# Mutating a minibinder against a Rhizobiaceae cupin

The target is a cupin from Rhizobiaceae, possibly a single domain of it: MLDADRPTSLRSETLLQSGTSWDGTVCKSYPDGMPEMSLLKITVPANTELPWHDHQMPCAAYVLEGEITIEKQTGEKKMFGKGQGFLEVVETVHRGVTGAMPVELIVFYAGVKDMSLLRARTIEAEAGLR

The starting binder: MEKFSLVLIASNDKGAMIDIVNDITSKKEYEKALKKYEKKFKKQGYTHVLAQLHRKDGTVVDKRFINLQ

Every structure and binding effect here is a computed estimate that experiments would have to confirm.

## Met17Phe

Would the binder bind better or worse after Met17Phe? Better, by prediction. The starting design has no reliable placement on the target, whereas Phe17, on the binder's second strand, rests against target Pro45. A flat aromatic ring plausibly suits proline's nonpolar face. This mutant becomes the reference, the best design so far, on which further mutations are made.

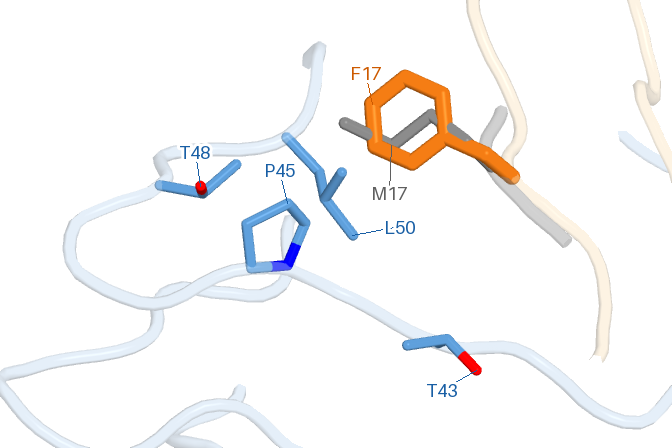
Met17Phe, with the old side chain gray, the new one orange, and target Thr43, Pro45, Thr48 and Leu50 blue. These views use one predicted model apiece and draw its polar contacts as dashes; the text follows the consensus of the predictions, so the two can differ.

## Lys14Tyr

Can you tell whether Lys14Tyr leaves binding better or worse than the reference? Neither; predicted binding looks about equal. Both side chains at this loop position only graze target Lys41 and Thr43, so their chemistry probably matters little. Lys14 stays.

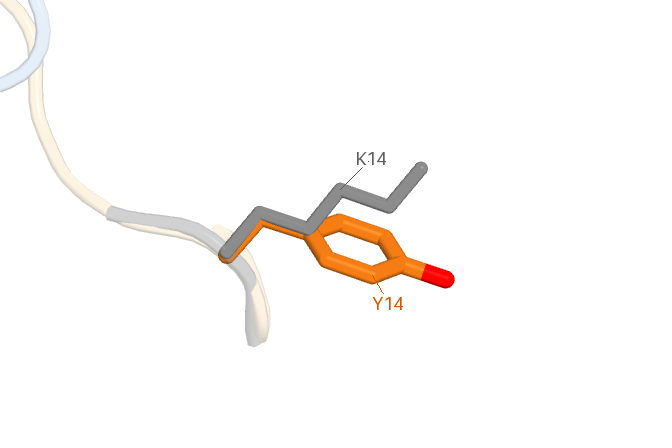
Lys14Tyr on the binder.

## Ile20Leu and Thr59Phe

Do Ile20Leu and Thr59Phe reduce affinity? No, predicted affinity increases. On the second strand, Leu20 keeps isoleucine's contacts with target Pro51 and Ala120 and adds Leu118. In a loop, Phe59 lies against target Asp114, which threonine hardly reached.

Elsewhere, binder Asn22 meets target Thr122, but binder Gln52 loses its hydrogen bonds to the target, binder Val60 leaves target Met115, and binder Asp23 nears the like-charged target Glu124. Closer packing may outweigh these costs, though neither mutation can be credited alone. Both enter the reference.

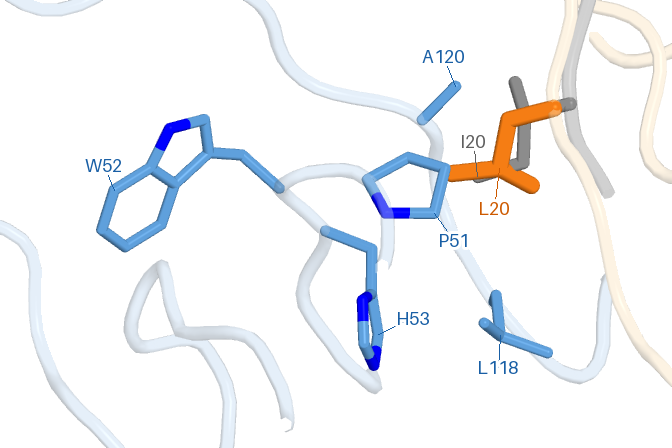
Ile20Leu among target Pro51, Trp52, His53, Leu118 and Ala120.

## Gly15Tyr, Phe17Ala, Leu20Val and Asp57Gly

Would binding be better or worse after Gly15Tyr, Phe17Ala, Leu20Val and Asp57Gly? Far worse in the prediction, with no dependable pose. In the reference, Phe17 covers target Pro45 and Leu50, and loop residue Asp57 forms backbone hydrogen bonds with target Gln56 and Arg119. Shrinking binder positions 17 and 20 may remove needed nonpolar surface, but the four effects cannot be separated. The reference stands.

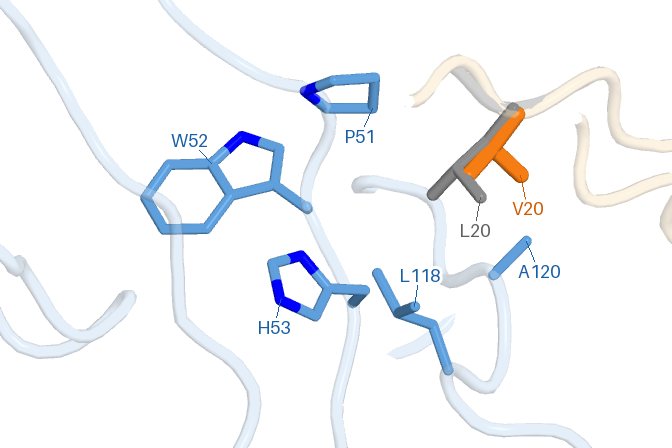
Leu20Val overlaid on the reference pose, near target Pro51, Leu118 and Ala120.

## Ile18Gly, Leu20Ile, His54Phe and Phe59Thr

Do Ile18Gly, Leu20Ile, His54Phe and Phe59Thr leave the binder ahead of the reference or behind it? Far behind in predicted binding, and without a settled pose. Ile18 had touched target Ile42 and Leu118, and third-strand His54 had hydrogen-bonded to the backbone of target Ala120. Glycine cannot supply that packing, nor phenylalanine that bond, and either loss might contribute. None is kept.

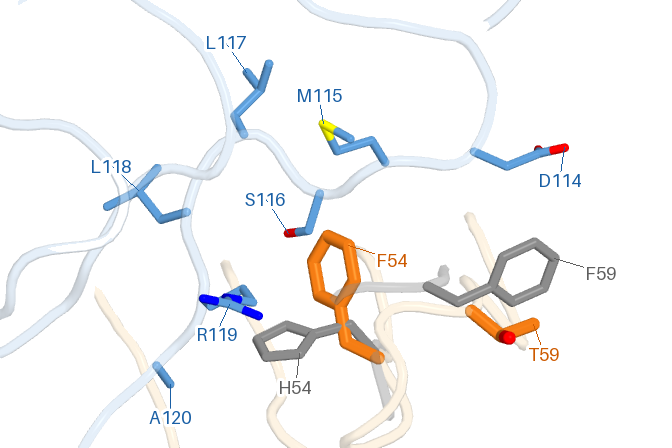
His54Phe and Phe59Thr overlaid on the reference pose, along target Asp114 to Ala120.

## Phe17Leu, Lys56Tyr, Gly58Ser and Phe59Arg

Do Phe17Leu, Lys56Tyr, Gly58Ser and Phe59Arg lower affinity? Yes, computed affinity falls steeply, and the binder's placement becomes uncertain. Two aromatic rings that met the target disappear, and serine may strain the loop where Gly58 bonds backbone to backbone with target Ser116. No single cause is isolated, and the mutant is dropped.

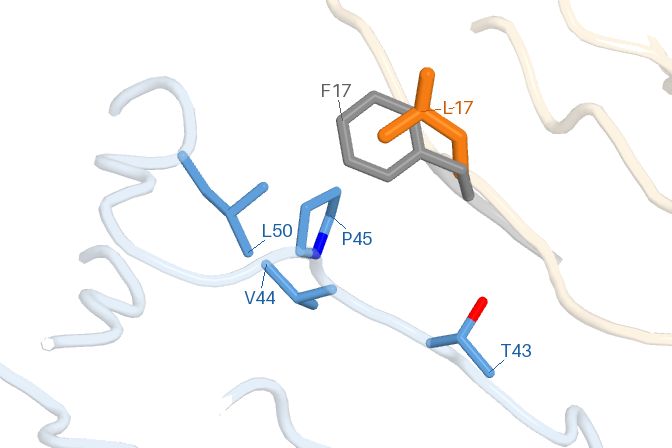
Phe17Leu overlaid on the reference pose, beside target Thr43, Val44, Pro45 and Leu50.

## Ala16Ser, Ile18Pro, His54Gln and Phe59Thr

Would the binder fare better or worse with Ala16Ser, Ile18Pro, His54Gln and Phe59Thr? Far worse, the prediction says, with no trustworthy pose. The mutations alter both the second strand, where Ala16 pairs with the backbone of target Lys41 and Thr43, and the residues facing target Asp114 to Ala120. The contacts do not reveal which matters. The reference is unchanged.

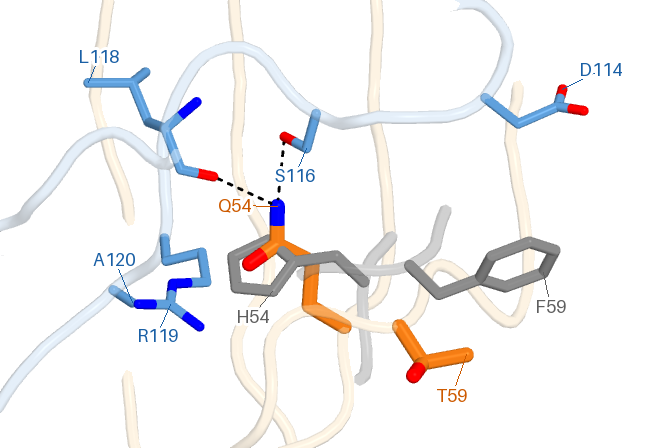
His54Gln and Phe59Thr with target Asp114, Ser116, Arg119 and Ala120.

## Lys14Gly, Ile18Pro, Asp57Asn and Phe59Trp

Can you say whether Lys14Gly, Ile18Pro, Asp57Asn and Phe59Trp leave the binder holding the target more or less tightly than the reference does? More tightly, as modelled. Gly14 gains a backbone hydrogen bond to target Thr43, and the broader Trp59 spans target Asp114 and Met115. Binder Asp23 also escapes the like charge of target Glu124.

Meanwhile Asn57 keeps the bond to target Gln56 but not Arg119, and Pro18 only brushes the surface isoleucine covered. The gains apparently outweigh the losses, even though proline often suits strands poorly. All four join the reference.

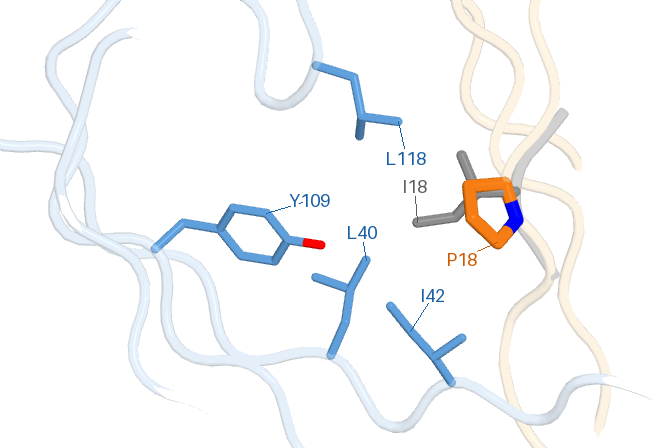
Ile18Pro with target Leu40, Ile42, Tyr109 and Leu118.

## Phe17Tyr, Asp19Leu, Asn57Glu and Lys63Ala

Do Phe17Tyr, Asp19Leu, Asn57Glu and Lys63Ala reduce affinity? Yes, a large drop is predicted, and no clear pose remains. Asp19 and Lys63 scarcely met the target, so the likelier suspects are a hydroxyl added beside target Pro45, Thr48 and Leu50, or a longer, charged residue near target Gln56. Neither is tested alone, and all four are discarded.

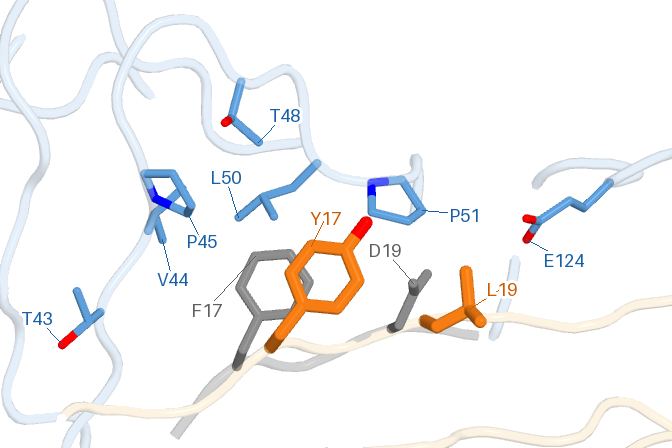
Phe17Tyr and Asp19Leu with target Pro45, Thr48, Leu50 and Pro51.

## Gly58Ser and Val60Met

Is binding better or worse than the reference with Gly58Ser and Val60Met? Far worse by prediction, with the pose unresolved. Gly58 and Val60 had made backbone hydrogen bonds to target Ser116 and Asp114, respectively. The loop shape allowing these bonds may depend on glycine's flexibility, valine's compactness, or both. The reference keeps both residues.

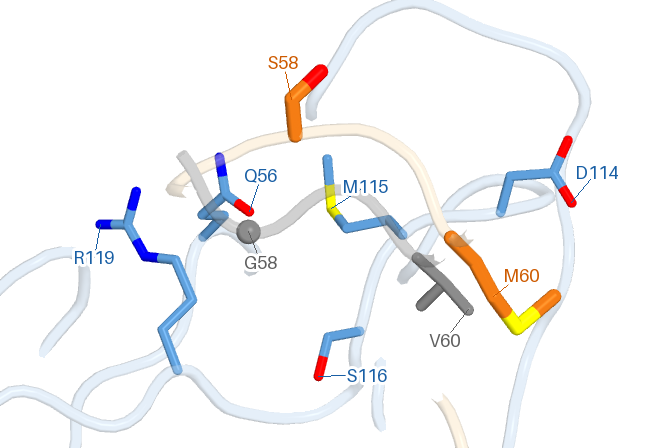
Gly58Ser and Val60Met with target Gln56, Asp114, Met115, Ser116 and Arg119.

## Asn57Tyr

Can you tell whether Asn57Tyr helps or hurts? It hurts predicted binding greatly. Tyrosine gives up the backbone hydrogen bond with target Gln56 and merely skims target Arg119 and Leu129. Binder Gly58 and His54 also lose their bonds to target Ser116 and Ala120. The bulky ring seems to displace the loop, and extra packing by binder Leu20 and Val60 does not compensate. Asn57 stays.

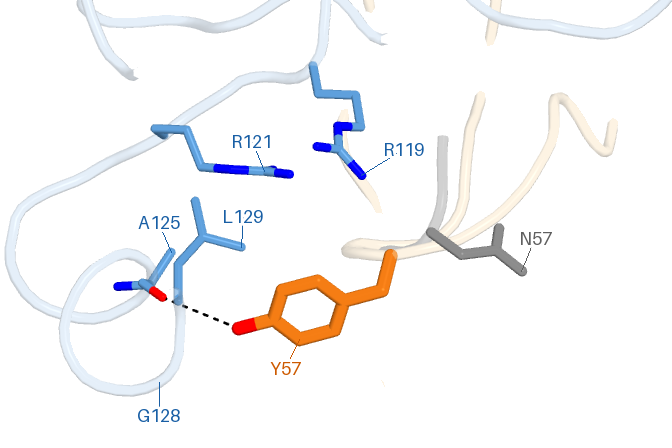
Asn57Tyr with target Arg119, Arg121 and Leu129.

## Asp23Asn and Val60Tyr

Do Asp23Asn and Val60Tyr weaken affinity? Yes, modelled affinity drops sharply. Position 23 loses a faint contact with target Thr122. Tyr60 retains the backbone bond and packing with target Asp114 but leans on Met115 instead of Ser116. These modest shifts do not fully explain so large a loss. Neither mutation is retained.

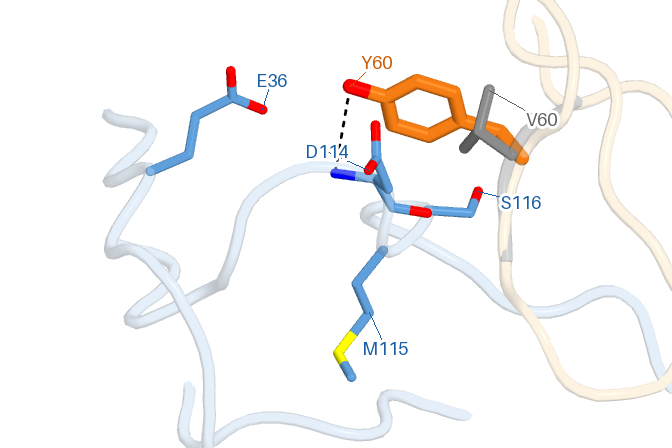
Val60Tyr with target Glu36, Asp114, Met115 and Ser116.

## Pro18Leu and Gly58Phe

Would binding improve or worsen after Pro18Leu and Gly58Phe? It is predicted to worsen greatly, leaving no convincing pose. A large side chain may disrupt the close backbone approach to target Ser116. Every mutant replacing Gly58 has fared badly, though always with other mutations present. The reference holds.

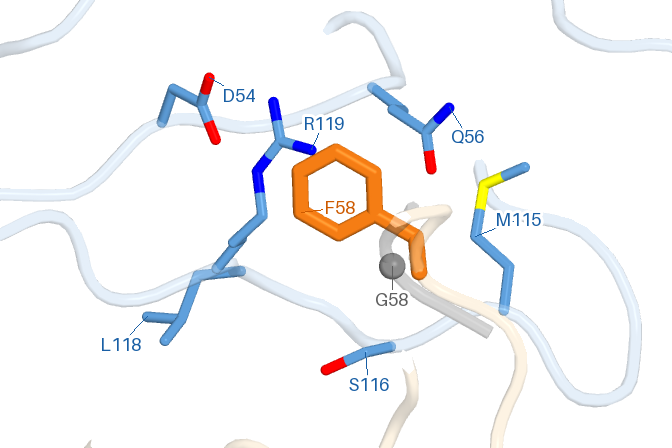
Gly58Phe with target Asp54, Gln56, Ser116 and Arg119.

## Ala16Lys and Asp19Val

Do Ala16Lys and Asp19Val leave binding better or worse than the reference? Far worse, as computed, and the binder cannot be placed reliably. Ala16 pairs with the target strand at Lys41, so a long, positive side chain could bring crowding or repulsion, although Val19 may share the blame. Both are set aside.

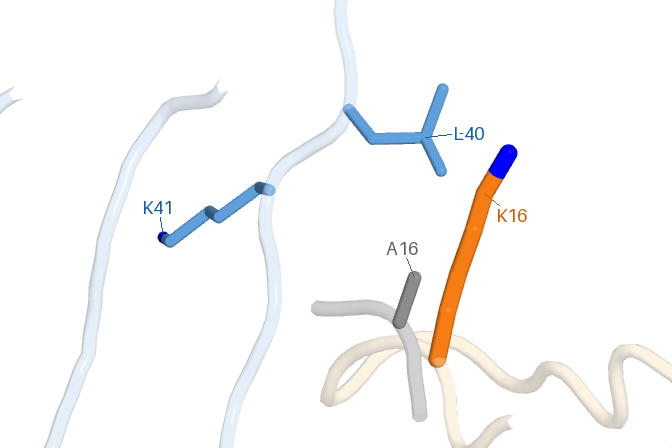
Ala16Lys beside target Leu40 and Lys41.

## Ser5Tyr and His54Ala

Do Ser5Tyr and His54Ala reduce affinity? No, predicted affinity rises greatly. On the first strand, Ser5 touched only target Ala120. Tyr5 lies along target Ser116, Arg119 and Ala120, hydrogen-bonding to Ser116 and the backbone of Leu118. Ala54 surrenders histidine's hold on that same stretch, while binder Pro18, Leu20 and Asn22 gain packing.

Alanine plausibly clears room for tyrosine's ring and hydroxyl, but the two are only tested together. This mutant becomes the reference.

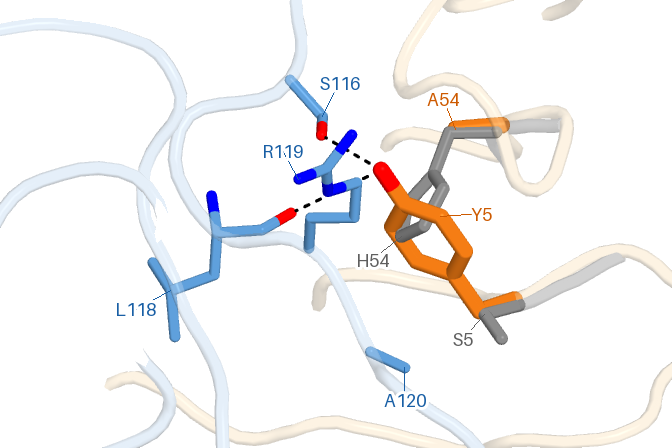
Ser5Tyr and His54Ala with target Ser116, Leu118, Arg119 and Ala120.

## Asn57Asp

Would the binder bind better or worse after Asn57Asp? Neither; binding is expected to be similar. Aspartate has nearly asparagine's shape and keeps the backbone hydrogen bond with target Gln56, suggesting that size matters more than charge here. Asn57 remains.

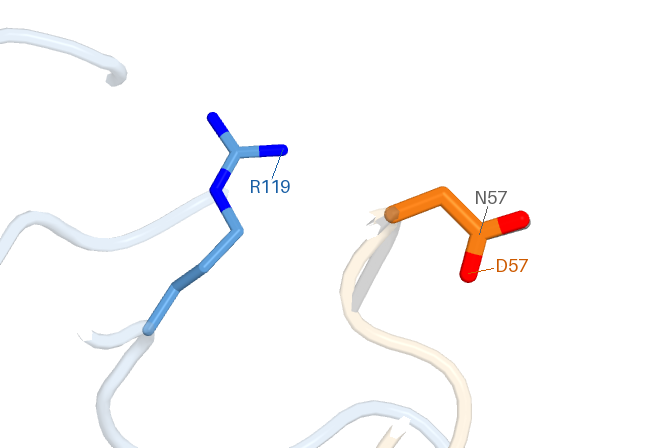
Asn57Asp near target Arg119.

## Ala16Ser

Can you say whether Ala16Ser beats the reference or trails it? Neither; computed binding is about level. The backbone bonds to target Lys41 and Thr43 persist, presumably because serine is small enough to leave the strands paired. Ala16 stays.

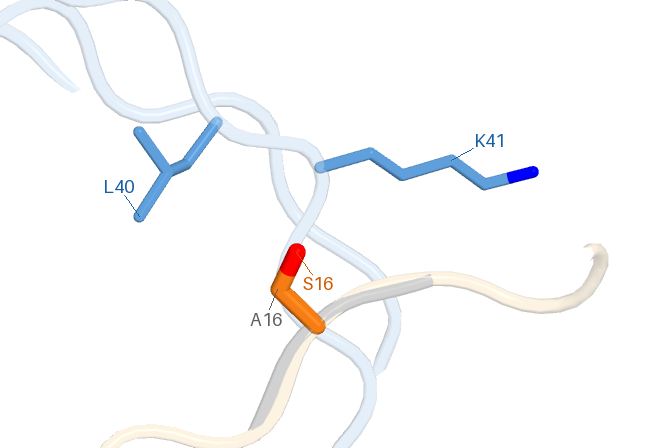
Ala16Ser beside target Leu40 and Lys41.

## Ile9Met and Leu20Tyr

Do Ile9Met and Leu20Tyr lower affinity? Yes, predicted affinity falls a long way. First-strand Met9 only grazes target Leu40, where isoleucine sat snugly. Tyr20 gains hydrogen bonds to the backbone of target Trp52 and Arg121 but loses contact with His53. Binder Gly14 loses its bond to target Thr43, and binder Pro18 its packing against target Leu118. New hydrogen bonds apparently need not repay a disturbed fit. Neither mutation is kept.

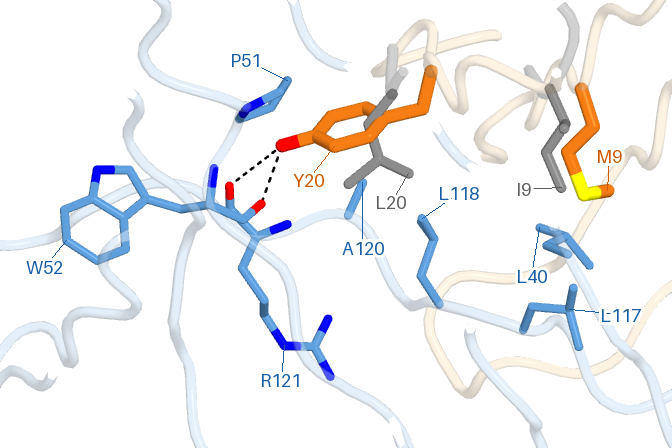
Ile9Met and Leu20Tyr with target Leu40, Pro51, Trp52, Leu118 and Arg121.

## Asp19Ile

Would binding be better or worse after Asp19Ile? Worse, according to the prediction. Aspartate lightly touches target Pro51, whereas isoleucine makes no lasting contact, and binder Asn22 slips off target Ala120. A nonpolar side chain may gain nothing here, though the contacts explain little. Asp19 stays.

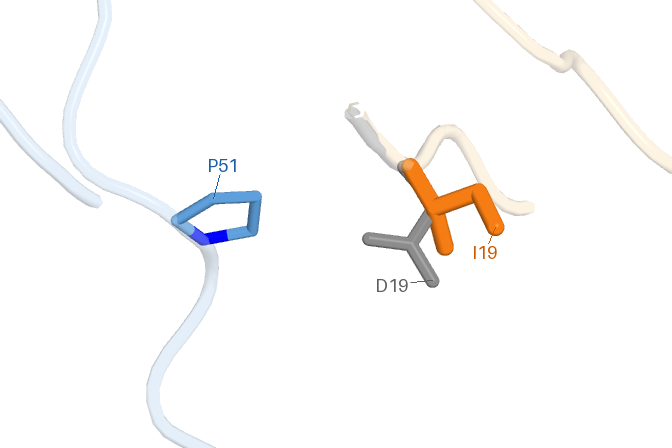
Asp19Ile near target Pro51.

## What this target wants from a binder

The best design overall carries Ser5Tyr, Lys14Gly, Met17Phe, Ile18Pro, Ile20Leu, His54Ala, Asp57Asn and Thr59Trp, and is predicted to bind far better than the start, in a confidently modelled pose.

Its sequence: MEKFYLVLIASNDGGAFPDLVNDITSKKEYEKALKKYEKKFKKQGYTHVLAQLARKNGWVVDKRFINLQ

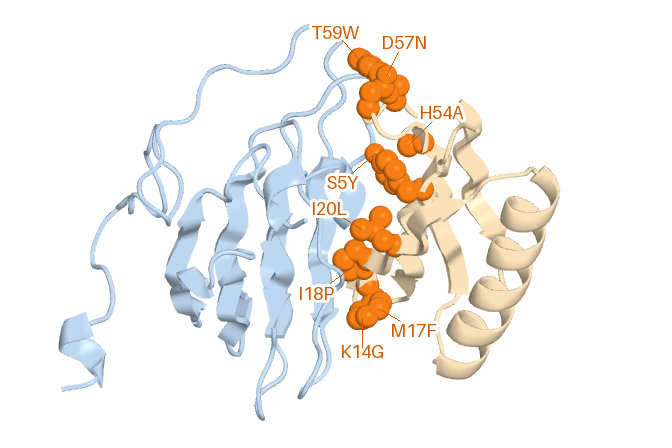
The final complex, with the target pale blue, the binder pale orange, and side chains that differ from the start as orange spheres.

Along the binder's second strand, the predictions favor a small residue at 16, pairing with the backbone of target Lys41 and Thr43. Nonpolar side chains follow: Phe17 against target Pro45, Thr48 and Leu50; Pro18 against Ile42 and Leu118; and Leu20 among Pro51, His53, Leu118 and Ala120. On the first strand, they favor Tyr5, paired with a small residue at binder position 54, facing target Ser116 to Ala120, while binder Val7 and Ile9 cover target Leu118 and Leu40.

In the binder's loop, they favor asparagine or aspartate at 57, glycine at 58, an aromatic at 59 and valine at 60, preserving backbone hydrogen bonds with target Gln56, Ser116 and Asp114.

The predictions disfavor tyrosine at binder position 57 and isoleucine at 19. Less certainly, since these mutations came in combinations, they also disfavor replacing Phe17 or Gly58, placing lysine at 16, or enlarging the side chains at 20 and 60.